# Reading a minibinder's interface, mutation by mutation

The target is a bacterial CENP-V/GFA domain-containing protein.

Target sequence: MTAPYTGRCQCGQVRYEIRAEPLTVYACHCRECQRQSASAFGMSMPVPRAAVILLQGTPKQWSRTSDSGREVVCFFCGECGTRLFHNPTRNPQITNIKPGTLDDTRELRAVGNLWIRSAQPWIHCSEETLNYQGQPTPEEYSQLLDKFSLQMPVREE

Starting binder: NEKTVPNTEEAKRKLRRILDRLIKRLGDVIRENEEAQRLVEEARRYMKERRLYRARKTWYKLAELFMPN

In silico complex, binder last:
Amino acid sequence: MTAPYTGRCQCGQVRYEIRAEPLTVYACHCRECQRQSASAFGMSMPVPRAAVILLQGTPKQWSRTSDSGREVVCFFCGECGTRLFHNPTRNPQITNIKPGTLDDTRELRAVGNLWIRSAQPWIHCSEETLNYQGQPTPEEYSQLLDKFSLQMPVREE
Amino acid sequence: NEKTVPNTEEAKRKLRRILDRLIKRLGDVIRENEEAQRLVEEARRYMKERRLYRARKTWYKLAELFMPN
């Protein structure tokens, strides 16, 4: 994957561009991520917040307090409802892209799985990925960053 | 502390490559965060001194600053 990356909501009214490489990509199997994604798990692709450029439209936002007491601002298309990215307020320099909204997902690969303790029983997490029972520690998060950095593919055209 | 790191030369090159790539990708974020700048300089110093274990621990602290939740 090579910057820039583009993405959009389902209806196309909100479009964004990312002008930096992601820090990592992971799946989270916690119950909130299952609800938020309406799926077996949610994916997150943290990027520098300053690298996220809105090319078209303005998403609506909704704020919640996580179980750790941290506020997260969630952005979604007001017309079609697609969840696009989340901004944690404790880390104002990072945005968590919902990478299923990227225009090109062919090279998208999660390097890890968080909260497998609550994963749906039919989901198989590969032994080649980093698999954590719950919330990662700083060391475990550094492993997600390290693995992604070593496995960044060269874009092919 | 330092005695548990396998293959010190190869591991040092790998960690250096990871740090260099991340510092390049996070330049603006690090520039606007004094603690991140301090940790980057500290990690670079430990790498120059060939103190891989301490460089790695400094990296954990830096990674914590970028944790999204």

All structures and binding changes here are computed predictions, not measurements.

## Round 1: D28R and E64Y

The binder's Asp28 has no steady target contact, while Glu64 rests against target Pro138. Which way does affinity move with D28R and E64Y?

Upward, in the prediction, and the pair becomes the running best. The binder shifts, with Arg28 hydrogen-bonding to the target's Arg19 backbone and touching Pro48. Tyr64 bonds to the target's Pro136 backbone and covers Thr137, Pro138 and Tyr141. Either mutation could be responsible.

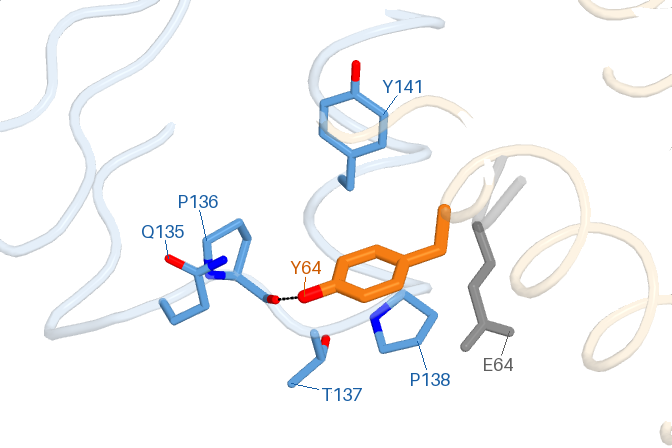
E64Y beside target Pro136, Pro138 and Tyr141, with the old side chain gray, the new one orange and target residues blue. Here and below, any dashes link polar atoms that lie close in one sampled model; the text goes by what most predictions agree on, which may be fewer bonds.

## Round 2: R21N and Y64M

Binder Arg21 forms a salt bridge with target Asp146, and Tyr64 covers the target's Pro138 patch. Can you predict how R21N and Y64M shift affinity?

It likely drops sharply. The binder cannot be placed reliably, so there are no new contacts to interpret, and neither mutation can be singled out.

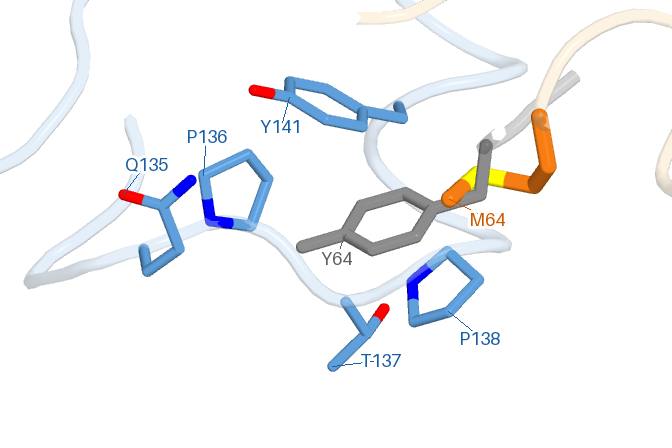
Y64M beside target Pro136, Pro138 and Tyr141.

## Round 3: V29L

Val29, in the binder's second helix, touches target Pro48 and Gln93. Should we worry that V29L might wreck binding?

No, predicted binding improves greatly, and Leu29 joins the running best. It keeps both contacts, reaches target Leu23 and makes a backbone hydrogen bond to Gln93. The longer side chain probably fills this hydrophobic patch better.

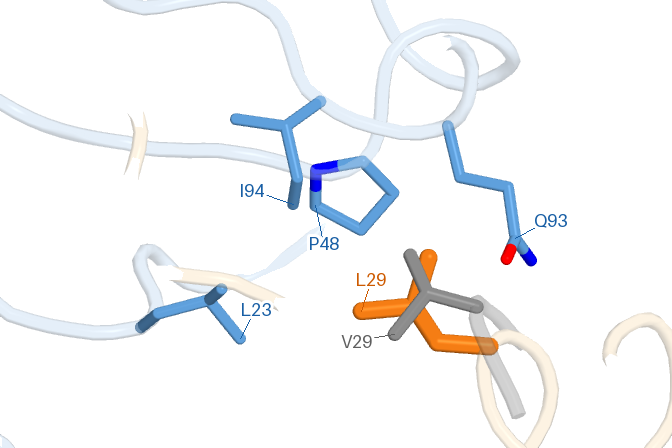
V29L among target Leu23, Pro48, Gln93 and Ile94.

## Round 4: L29V and L65K

Binder Leu29 sits against target Leu23, Pro48 and Gln93, while Leu65 bonds through its backbone to target Asn91. Where does affinity go with L29V and L65K?

Steeply downward in the prediction, with no dependable binding arrangement. Undoing the previous gain plausibly hurts, though the lysine may contribute.

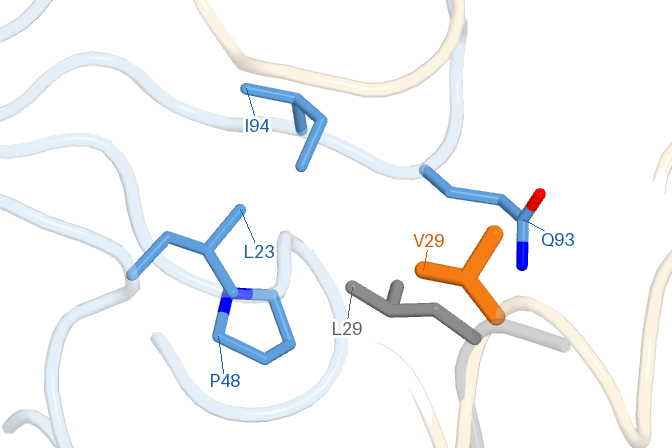
L29V, overlaid on the earlier design's pose, near target Leu23, Pro48 and Gln93.

## Round 5: E32S and L65G

Binder Glu32 only grazes target Gln93, and Leu65 has its backbone bond to target Asn91. What shift would you predict from E32S and L65G?

Affinity likely falls a long way. Ser32 hydrogen-bonds to Gln93 and Gly65 keeps the backbone bond, but neighboring Tyr64 loses target Pro136 and Tyr141. Glycine may loosen the binder's fourth helix, although its effect is not isolated.

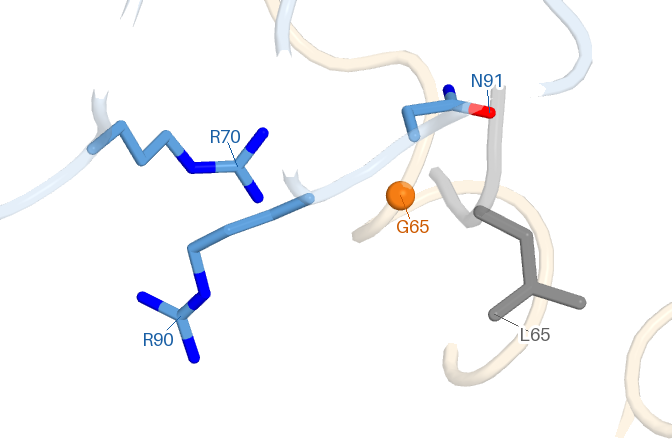
L65G near target Arg70, Arg90 and Asn91.

## Round 6: Y60D and Y64E

Binder Tyr60 lies on target Pro138, Glu139 and Ser142, while Tyr64 spans the target's Arg90 and Pro138 patch. Are Y60D and Y64E cause for concern?

Yes, binding is predicted to worsen. Glu64 forms a salt bridge with Arg90 and Asp60 bonds to Ser142, but Asp60 also sits near the negative Glu139. Repulsion and lost aromatic surface may together outweigh the new bonds.

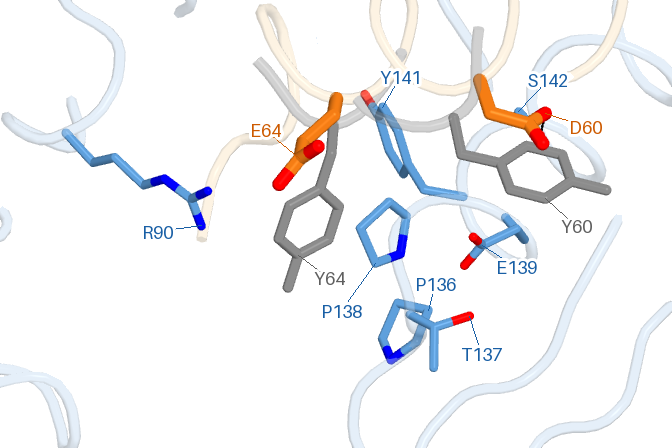
Y60D and Y64E beside target Arg90, Pro138, Glu139 and Ser142.

## Round 7: L22V

Leu22, in the binder's first helix, leans on target Leu145. Which direction does affinity take with L22V?

Downward, according to the prediction. Val22 makes no lasting target contact and is probably too short to reach Leu145.

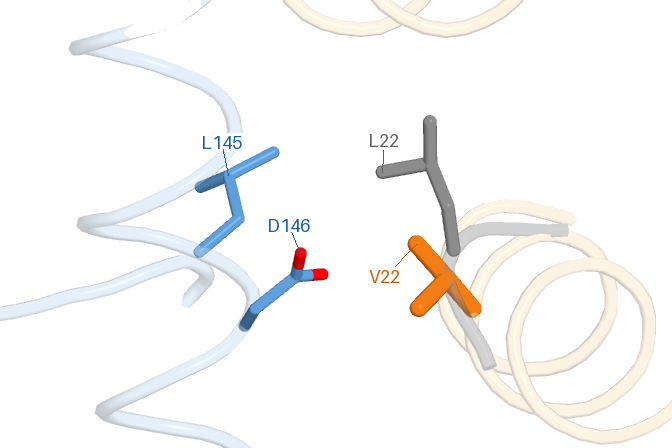
L22V near target Leu145 and Asp146.

## Round 8: R28H and Y64W

Binder Arg28 now just brushes target Gln93, and Tyr64 lies across target Arg90, Thr137, Pro138 and Tyr141. What is your forecast for R28H and Y64W?

Affinity is likely about unchanged, so the running best stands. His28 has no steady partner, while Trp64 covers much the same surface as tyrosine, which may explain the tie.

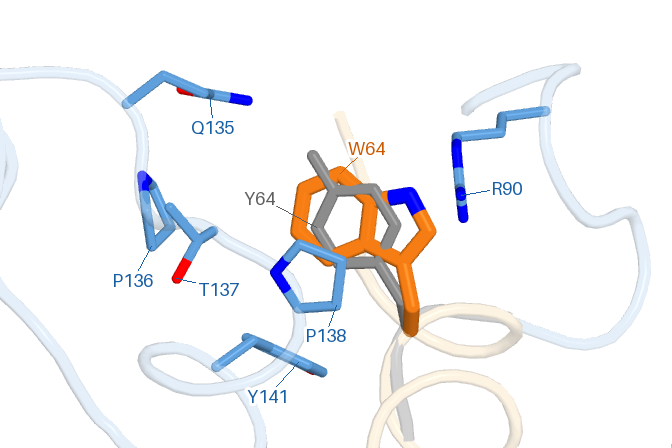
Y64W against target Arg90, Pro136, Pro138 and Tyr141.

## Round 9: E32I and A63Q

Binder Glu32 hardly meets target Gln93, while Ala63 nestles against target Ser142. Could E32I and A63Q spoil binding?

Yes, predicted binding is far worse, and no reliable complex emerges. Glutamine may be too bulky for alanine's space, but losing Glu32 could matter too.

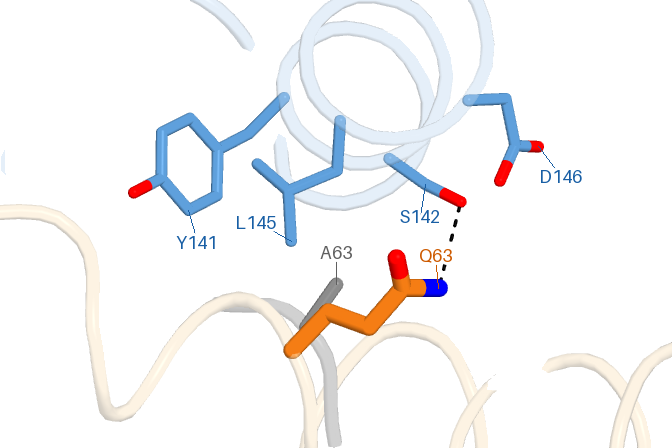
A63Q near target Tyr141, Ser142 and Leu145.

## Round 10: L22D

Binder Leu22 makes a hydrophobic contact with target Leu145. Which way does L22D send affinity?

Predicted affinity goes down. Asp22 gives up that contact and brings a negative charge near target Asp146. As valine also falls short, the lost leucine contact is a likely common cause.

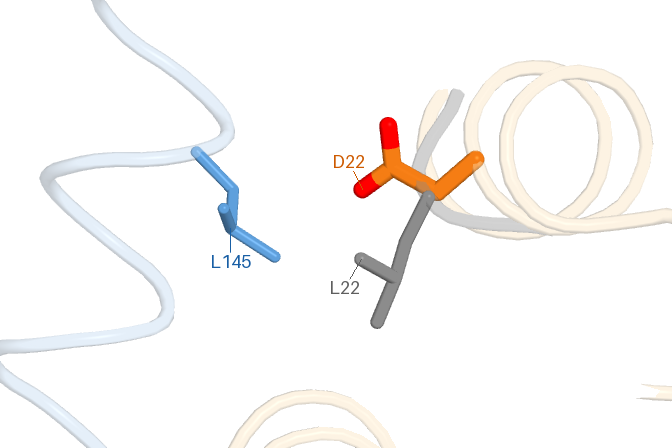
L22D opposite target Leu145.

## Round 11: E32L and Y60M

Binder Glu32 skims target Gln93, and Tyr60 hydrogen-bonds to target Glu139 while touching Pro138 and Ser142. Can you call the effect of E32L and Y60M?

A large drop is predicted. Leu32 remains marginal, and Met60 touches Pro138 and Glu139 but loses the hydrogen bond and Ser142. Every pair that replaces Glu32 has fared badly, hinting at a role its contacts do not explain.

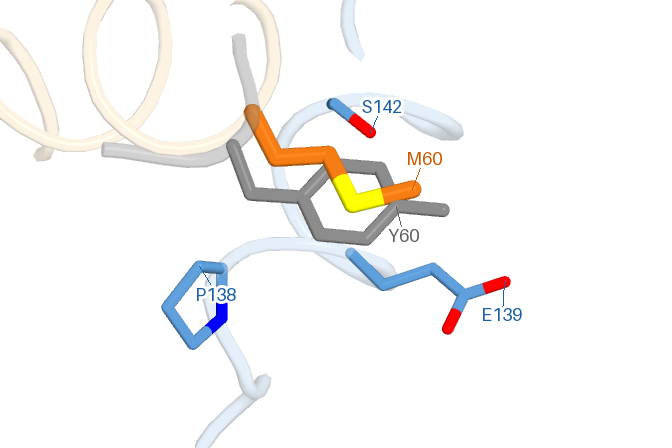
Y60M beside target Pro138, Glu139 and Ser142.

## Round 12: Y64E

Binder Tyr64 contacts target Arg90, Pro136, Thr137, Pro138 and Tyr141. Should Y64E alone worry us?

No, predicted binding stays about level, and the running best keeps its tyrosine. Glu64 touches only Pro138, so the ring's broad contact appears dispensable. Round 6's loss therefore points to Y60D or to the combination.

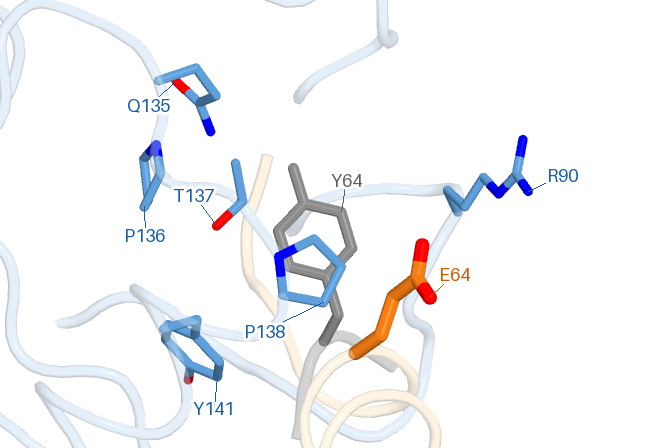
Y64E near target Arg90, Pro138 and Tyr141.

## Round 13: W59K

Trp59, in the binder's fourth helix, rests on target Ser142. Where does W59K move affinity?

Upward in the prediction, and Lys59 enters the running best. It hydrogen-bonds to Ser142 and forms a salt bridge with target Asp146, while binder Arg21 loses its own bridge. This polar, acidic spot seems to suit a flexible positive side chain better than a large ring.

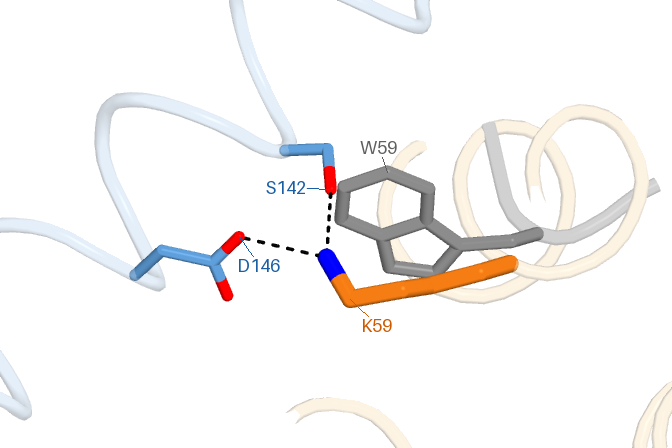
W59K beside target Ser142 and Asp146.

## Round 14: M67T

Met67, in the binder's tail, touches target Gln135, Pro136 and Tyr141, and its backbone bonds to Arg90. What would you predict for M67T?

Affinity likely stays about the same, and the running best retains methionine. Thr67 keeps only the Tyr141 contact, suggesting that the others add little.

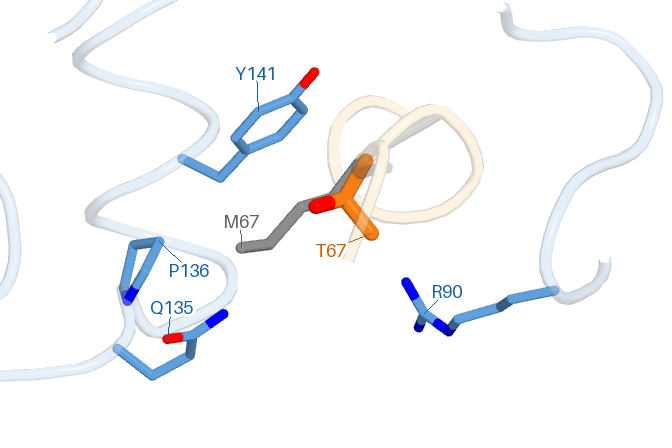
M67T near target Arg90, Gln135, Pro136 and Tyr141.

## Round 15: Y60D

Binder Tyr60 still touches target Pro138 and Ser142 and bonds to Glu139. Is Y60D alone a threat to binding?

No, the prediction is about level, and the running best stands. Asp60 touches the same residues and bonds to Ser142, perhaps offsetting repulsion from Glu139. Unlike in round 6, the binder has Lys59 and Tyr64, either of which might cushion the change.

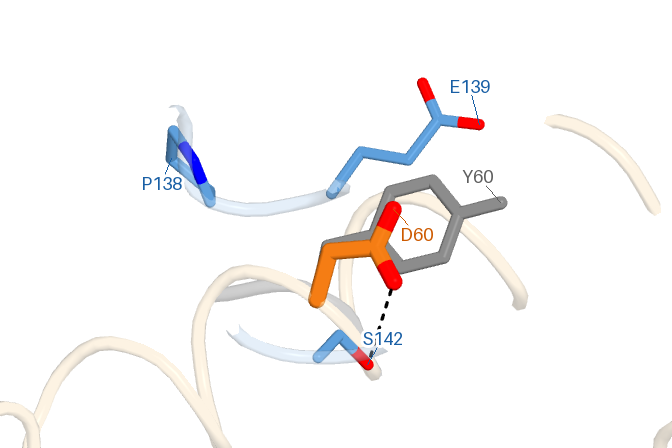
Y60D beside target Pro138, Glu139 and Ser142.

## Round 16: K59L

Binder Lys59 bonds to target Ser142 and pairs with Asp146. Which way does affinity go with K59L?

Downward, as modelled, so lysine stays. Leu59 holds no steady target contact, supporting the idea that polar interactions matter here.

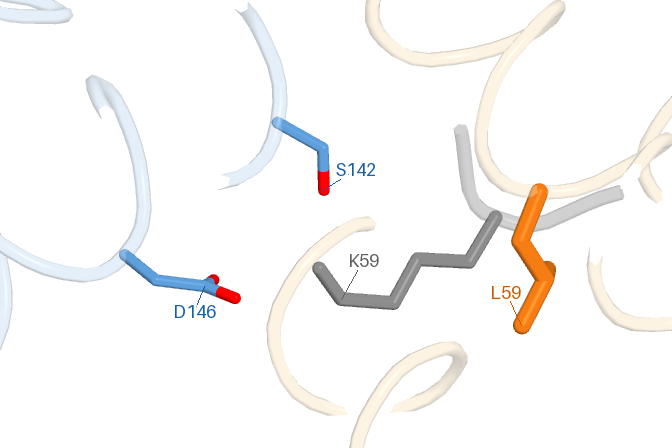
K59L near target Ser142 and Asp146.

## What this target wants

The overall best design comes from round 13. It carries D28R, V29L, W59K and E64Y, and is predicted to bind far better than the start.

Final binder: NEKTVPNTEEAKRKLRRILDRLIKRLGRLIRENEEAQRLVEEARRYMKERRLYRARKTKYKLAYLFMPN

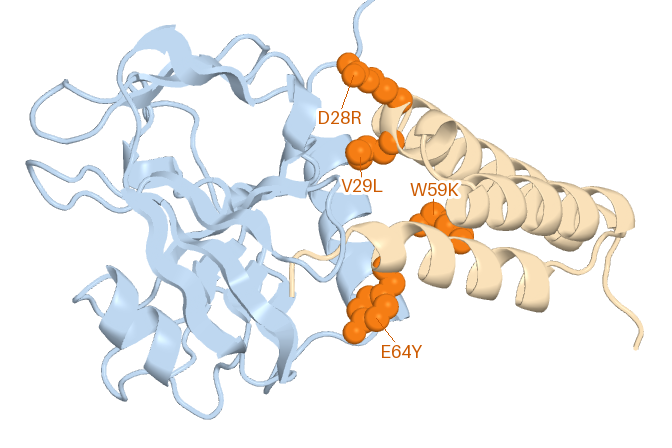
The final complex, with the target pale blue, the binder pale orange and side chains that differ from the start as orange spheres.

The predictions most clearly favor leucine at binder position 29, against target Leu23 and Pro48, and lysine at 59, facing target Ser142 and Asp146. They also favor leucine at binder position 22, near target Leu145. Valine at 29, valine or aspartate at 22, and tryptophan or leucine at 59 all fare worse.

Binder positions 60, 64 and 67 cover the surface around target Pro138 and Tyr141, and each tolerates a smaller polar residue in the setting where it is tried alone. The predictions do, however, disfavor making 60 and 64 acidic together. They also lean toward keeping the binder's Arg21, Glu32, Ala63 and Leu65, though that evidence comes only from paired mutations.